Target: Rcs stress response system protein RcsF from Motilimonas.

Target sequence: MRKTTLLSTCILVSFVSGCSNYRFHSNVDKENFEQYFKPSQVKVYEKAELAELNYIPLTTVEGSVCKQLEHEAKPTFADARTQARLAAADAGANGIIFSSCIETQDEVCIEATLCYGQAIKVAQ

Starting minibinder sequence: EELRRRLKEIILKIAREIMEITQEIMTELSKIIQEMAEQGASPEIVREAKETIFEIMDTTIEIVRKIQEILKR

Structure prediction before any mutation:
């Protein structure tokens, strides 16, 4: 585990300059049609369900929703989870295991909701 | 007051960076697990590694959430 400590330190410094995952996710959603169909291609699994299944972990994904103005709707976990499913579909997954979601804020988003998950490919 | 606001902003940025770095590390570990499976590692070892990845991410998020709760009070 000490090797990862050194790598983490270098990566931490690189990201201090305000890198935002929000730009990645915004570039994907040009068509409302895809937004509704793509997330449904990814089934949400619970950890207990996967004990009986063979699956391959592909990548960790983040779904994010940002509120920039006070009159805008409050970001919800459901919206952020939908964005995470979309990201999992883009990674070629047919399933996702959600981790926790978190509410946060930054210089752009007065309220933001982030949900993380593991994009997986479940074998038949 | 101003110092406290700056400190809160710095801690939130560090927490965000920790989540991003953890996500990158978990993605690399997922690739290593796939390589282990392809090279014939036992199914039990592969399964334990997969479960560990999930636990690490979930634990990291819980720690960040607790830090945010303290900062709000």
């Amino acid at each position: 585990m000490r090797k990862t400590t050194l790598l983490s330190t270098c990566i931490l410094v690189s990201f201090v300059s305000g890198c935002s995952n929000y730009r990645f996710h915004s570039n994907v959603d040009k068509e409302n049609f895809e937004q509704y169909f793509k997330p449904s291609q990814v089934k949400v699994y619970e950890k207990a369900e996967l004990a009986e299944l063979n699956y391959i972990p592909l990548t960790t994904v983040e779904g994010s929703v940002c509120k920039q103005l006070e009159h805008e709707a409050k970001p919800t976990f459901a919206d952020a989870r939908t964005q995470a499913r979309l990201a999992a579909a883009d990674a070629g997954a047919n399933g996702i295991i959600f981790s926790s979601c978190i509410e946060t804020q930054d210089e752009v988003c007065i309220e933001a909701t982030l949900c993380y998950g593991q994009a997986i490919k479940v074998a038949q | 007051e101003e110092l406290r606001r700056r400190l809160k902003e710095i801690i939130l940025k560090i927490a965000r960076e920790i989540m991003e770095i953890t996500q990158e590390i978990m993605t690399e570990l997922s690739k290593i697990i796939q390589e282990m499976a392809e090279q014939g590692a036992s199914p039990e070892i592969v399964r334990e590694a997969k479960e560990t990845i999930f636990e690490i991410m979930d634990t990291t998020i819980e720690i960040v959430r607790k830090i945010q709760e303290i900062l709000k009070r």

All structures and effects on binding were computed, not measured.

## Mutant 1: Ala37 to Gln

Binder Ala37, in helix 1, had no steady contact with the target. The predicted interaction benefited from its change to Gln. The new side chain hydrogen-bonded to the backbone of target Tyr55, probably reaching a polar group that alanine could not use. This mutant became the current lead.

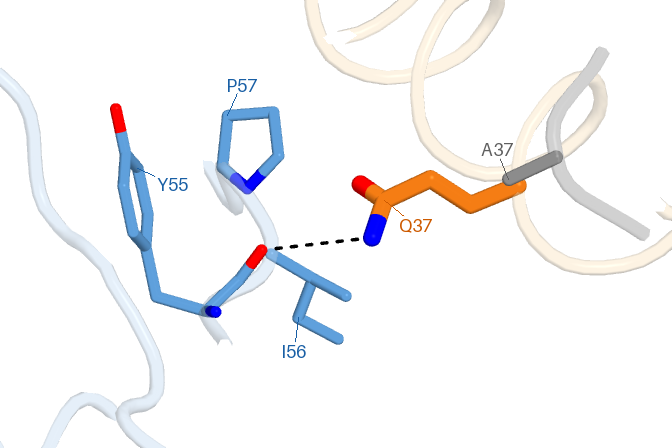
Ala37 to Gln, with the old side chain in gray, the new one in orange, and target Tyr55, Ile56 and Pro57 in blue. Dashes in these pictures mark polar contacts in a single prediction; the text follows the consensus of the predictions, so the two can differ.

## Mutant 2: Lys50 to Leu

Binder Lys50, in helix 2, lay against target Tyr55 and Pro57 and hydrogen-bonded to the Tyr55 backbone. For the Leu variant, predicted binding improved greatly. Leucine gave up the hydrogen bond, kept both packing partners and added target Gln118. The patch likely suited a nonpolar side chain better than a charge. The change joined Gln37 in the current lead.

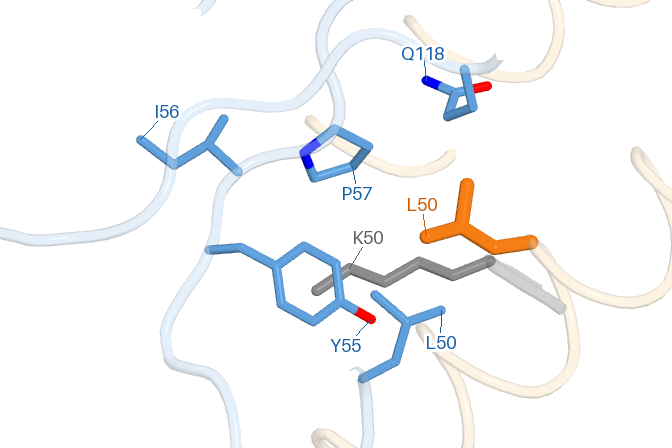
Binder Lys50 to Leu, with target Leu50, Tyr55, Ile56, Pro57 and Gln118.

## Mutant 3: Ile61 to Val

Binder Ile61, in helix 2, touched target Ser100, Ile102 and Tyr116. Our model estimated that Val left binding about the same. Valine reached the same residues, so isoleucine's extra carbon seemed dispensable. The current lead kept Ile61.

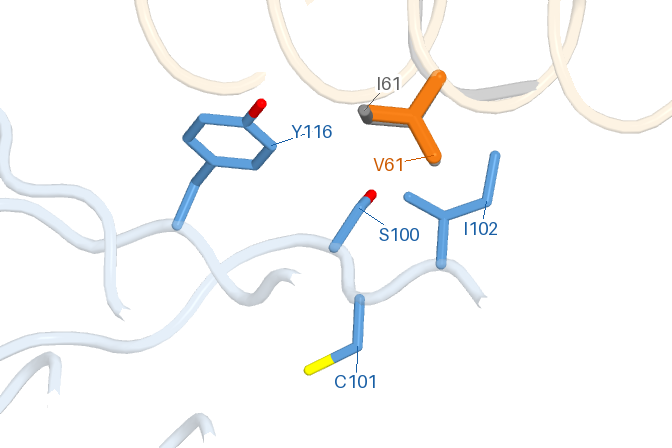
Ile61 to Val, with target Ser100, Cys101, Ile102 and Tyr116.

## Mutant 4: Thr27 to His and Lys31 to Glu

In helix 1, binder Thr27 hydrogen-bonded to target Thr60, while Lys31 had no lasting contact. The model said the pair of changes weakened the interface. His27 bonded to target Thr59 instead, Glu31 found no partner, and the backbone of binder Gln23 lost its bond to Thr60. The bulkier ring may have fitted this strand poorly, but neither change was tested alone. Both were dropped.

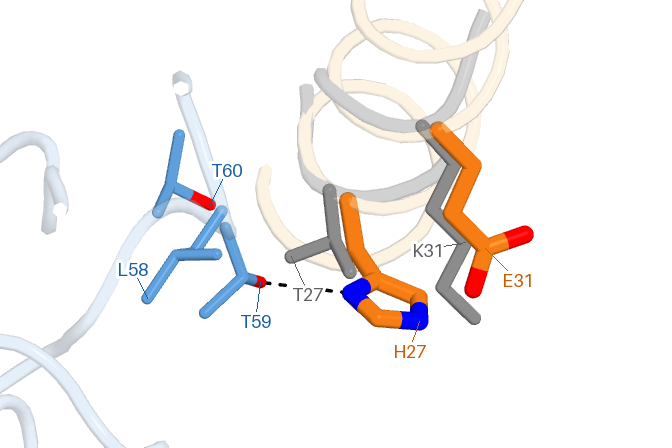
Thr27 to His and Lys31 to Glu, with target Leu58, Thr59 and Thr60.

## Mutant 5: Arg47 to Ser and Gln68 to Asn

In helix 2, binder Arg47 rested on target Leu50 and Ala51. Binder Gln68 touched target Ile102 and hydrogen-bonded to Thr104 and the Glu103 backbone. The double mutant was predicted to be a looser binder than the current lead. Ser47 only grazed target Tyr55, while Asn68 kept the hydrogen bonds but lost Ile102. Reduced packing at either position could have been responsible, and neither change was kept.

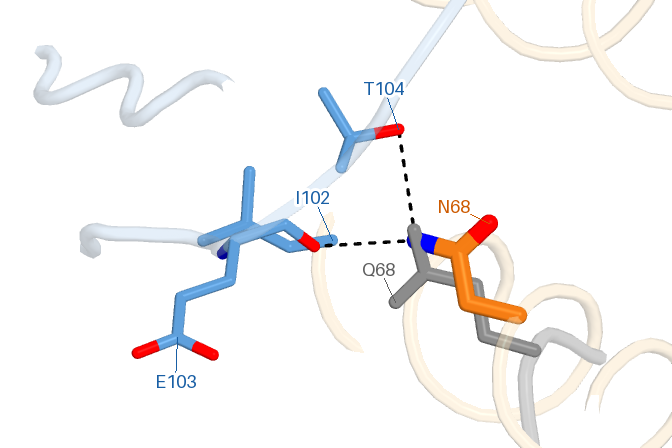
Gln68 to Asn, with target Ile102, Glu103 and Thr104.

## Mutant 6: Leu50 to Glu

Binder Leu50 sat against target Tyr55, Pro57 and Gln118. With Glu there, the computed affinity fell sharply. Glutamate kept those neighbours and even hydrogen-bonded to Gln118, though binder Arg47 lost contact with target Leu50. The cost of stripping water from a charge probably outweighed the new bond. Leucine stayed.

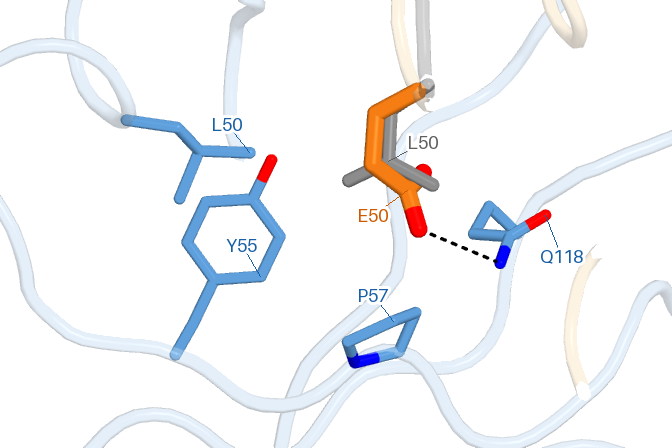
Binder Leu50 to Glu, with target Leu50, Tyr55, Pro57 and Gln118.

## Mutant 7: Leu50 to Phe

The same binder leucine, beside target Tyr55, Pro57 and Gln118, was changed to Phe. The modelled interaction suffered badly. The ring also reached target Leu50, Ile97 and Ile120, but binder Gln23 and Thr27 lost hydrogen bonds to target Thr60, and binder Ser30 came off target Thr59. The added bulk may have unseated helix 1, and the change was discarded.

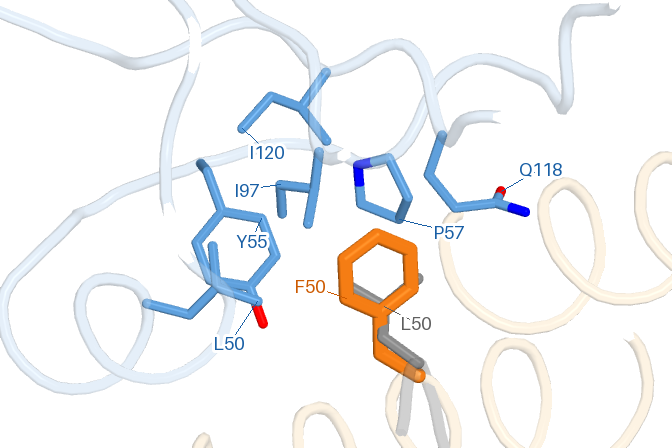
Binder Leu50 to Phe, with target Leu50, Tyr55, Pro57, Ile97, Gln118 and Ile120.

## Mutant 8: Met57 to Gln

Binder Met57, in helix 2, leaned on target Tyr116. For the Gln variant, binding was expected to persist roughly unchanged. Glutamine only brushed target Thr60, Ser99 and Tyr116. Binder Arg16 lost its salt bridge to target Glu62, while binder Gln23 gained a hydrogen bond to Thr60, so losses and gains may have balanced. Met57 remained.

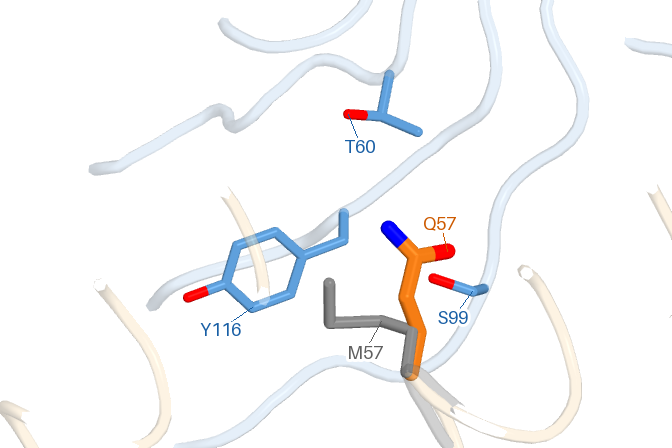
Met57 to Gln, with target Thr60, Ser99 and Tyr116.

## Mutant 9: Gln37 to Tyr

Binder Gln37 hydrogen-bonded to the backbone of target Tyr55. Our model estimated that Tyr greatly diminished binding. The ring lay on target Ile56 and Pro57 without that bond, and distant helix 1 contacts were lost, including the Arg16 salt bridge to target Glu62. A rigid ring probably shifted the helix where a flexible amide had fitted. Gln37 was retained.

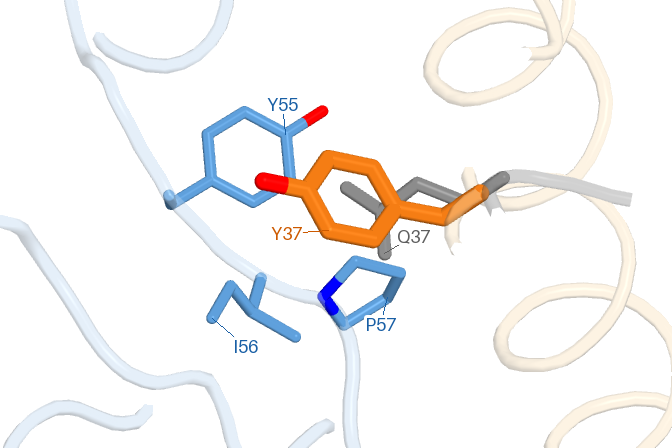
Gln37 to Tyr near target Tyr55, Ile56 and Pro57, with the old binder laid onto the new pose.

## Mutant 10: Ile61 to Leu

Binder Ile61 contacted target Ser100, Ile102 and Tyr116. The model said Leu left the interface about as strong as before. Leucine added target Cys101, while binder Asp58 lost its bond to the Ser100 backbone. As with valine, the site seemed tolerant of different aliphatic shapes. The current lead was unchanged.

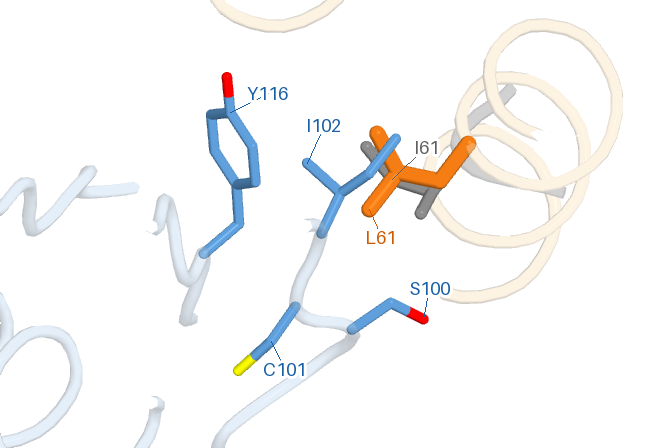
Ile61 to Leu, with target Ser100, Cys101, Ile102 and Tyr116.

## Mutant 11: Gln23 to Glu and Gln34 to Lys

In helix 1, binder Gln23 touched target Tyr116 and bonded through its own backbone to target Thr60. Binder Gln34 lay on target Ile56. The resulting mutant was predicted to bind far more loosely than the current lead. It could not be placed reliably on the target, so no contacts explained the result. Either new charge might have been costly to bury, and both were dropped.

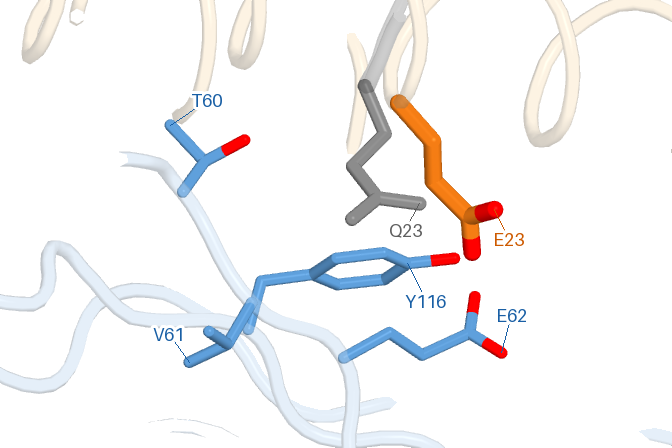
Gln23 to Glu near target Thr60, Val61, Glu62 and Tyr116, with the mutant laid onto the earlier design's pose.

## Mutant 12: Asp58 to Ser

Binder Asp58, in helix 2, hydrogen-bonded to both the backbone and side chain of target Ser100. With Ser in its place, predicted affinity fell steeply. No trustworthy arrangement of the complex emerged. A short hydroxyl probably could not replace the carboxylate's grip on Ser100, and Asp58 stayed.

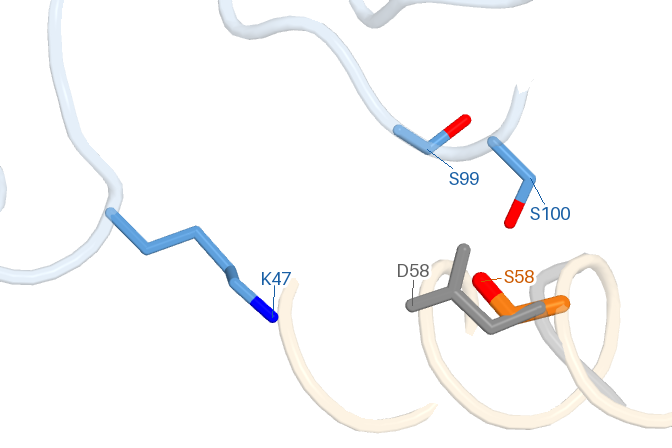
Asp58 to Ser near target Lys47, Ser99 and Ser100, with the mutant laid onto the earlier design's pose.

## Mutant 13: Ser30 to Arg

Binder Ser30, in helix 1, touched target Thr59 and hydrogen-bonded to target Gln118. The predicted interaction suffered severely with Arg. The binder's placement became uncertain, leaving no new contacts to interpret. Arginine was plausibly too large for a spot where the helix ran close to the target's strands. Ser30 was kept.

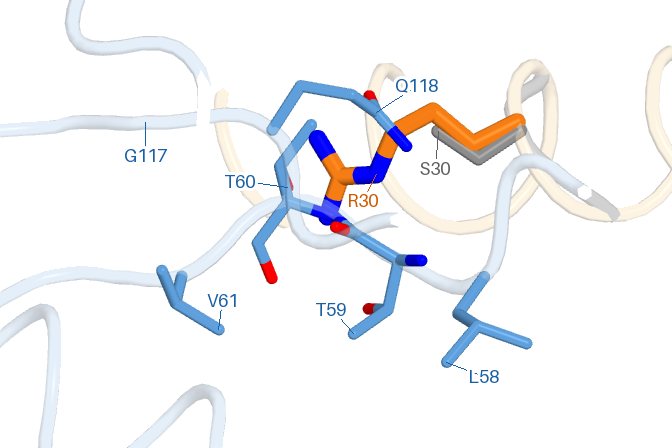
Ser30 to Arg near target Leu58 through Val61, Gly117 and Gln118, with the mutant laid onto the earlier design's pose.

## Mutant 14: Met26 to Asn and Ile53 to Glu

Binder Met26, in helix 1, rested on target Thr60, while binder Ile53, in helix 2, skimmed target Thr60 and Gln118. For this variant, predicted binding improved. Asn26 only grazed Thr60, and Glu53 made the same faint contacts as isoleucine. Elsewhere, binder Arg16 and Met19 regained target Tyr116, and Gln23 now bonded through its side chain to the Thr60 backbone, although binder Thr27 and Ser30 lost contacts.

The new residues' own contacts did not explain the gain, which may have come from helix 1 settling differently. Neither change could be credited alone, and both entered the current lead.

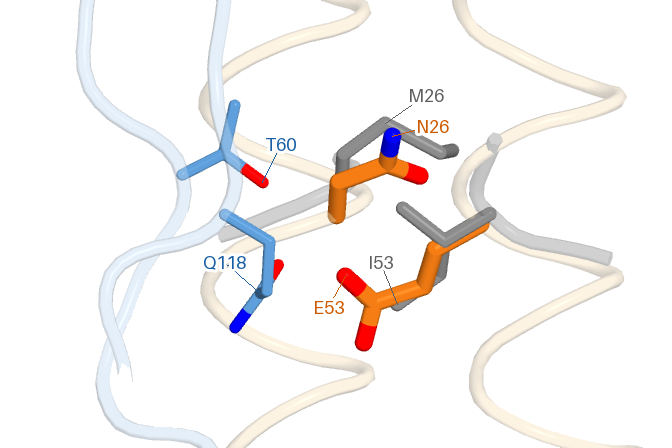
Met26 to Asn and Ile53 to Glu, with target Thr60 and Gln118.

## Mutant 15: Gln23 to Glu and Asp58 to Val

Binder Gln23 touched target Thr60 and Tyr116 and bonded to the Thr60 backbone, while binder Asp58 hydrogen-bonded to target Ser100. Our model estimated that the changes together diminished binding drastically. The binder took a different pose, with Glu23 salt-bridged to target Lys47 and Val58 scarcely reaching target Thr60 and Gln118. Losing the Ser100 bonds likely contributed, as with Ser58, but the share due to Glu23 remained unknown. Neither was kept.

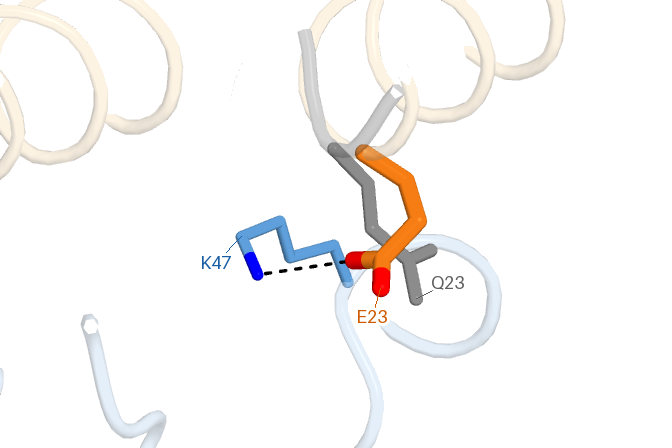
Gln23 to Glu near target Lys47, with the old binder laid onto the new pose.

## Mutant 16: Gln23 to Asn

Binder Gln23, against target Thr60 and Tyr116, was shortened to Asn. The model said this left the interface essentially as strong. Asn23 still hydrogen-bonded to Thr60 and touched Tyr116 while neighbouring contacts rearranged, suggesting that either neutral amide could serve. The current lead kept Gln23.

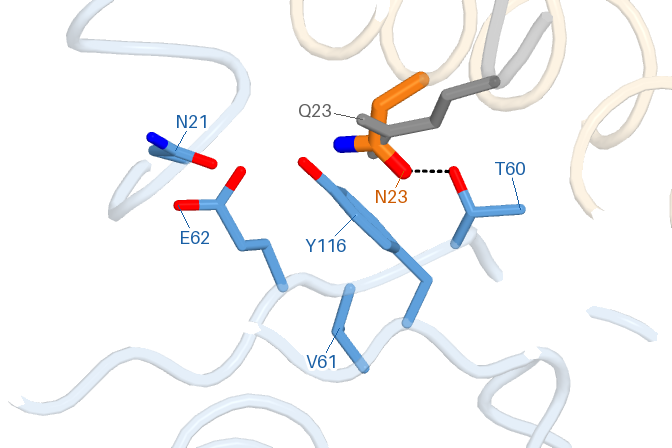
Gln23 to Asn, with target Asn21, Thr60, Val61, Glu62 and Tyr116.

## Final design

Mutant 14 was the best overall and was predicted to bind far better than the start. It carried Met26 to Asn, Ala37 to Gln, Lys50 to Leu and Ile53 to Glu.

Final sequence: EELRRRLKEIILKIAREIMEITQEINTELSKIIQEMQEQGASPEIVREALETEFEIMDTTIEIVRKIQEILKR

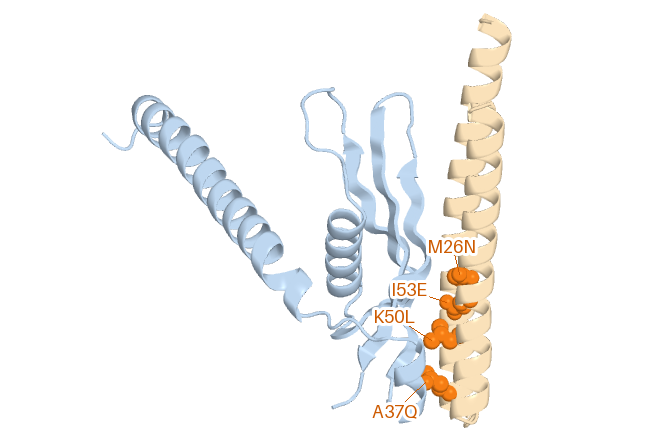
The whole final complex, with the target in pale blue, the binder in pale orange and side chains that differ from the start as orange spheres.

## What the predictions favored

The predictions favored helices that hydrogen-bonded to the target's strands, with snug packing alongside. The largest gain came at binder position 50, where medium-sized, nonpolar leucine near target Tyr55 and Gln118 far outdid lysine, glutamate and phenylalanine. Also favored were Gln37 reaching the target's Tyr55 backbone, Asp58 holding target Ser100, and small Ser30 beside target Gln118.

Binder position 23 accepted either neutral amide against target Thr60, position 61 accepted Ile, Val or Leu near target Ile102, and position 57 accepted Met or Gln. Asn26 and Glu53 were supported only as a pair, and the case for keeping binder Thr27, Gln34, Arg47 and Gln68 also rested on double mutants.

The predictions argued against aromatic rings at binder positions 37 and 50, charge at 50, arginine at 30 and loss of the carboxylate at 58. Glutamate at 23 was suspect but never isolated. Extra local contacts did not ensure better predicted binding when they came with a charge in a nonpolar patch or with lost hydrogen bonds elsewhere.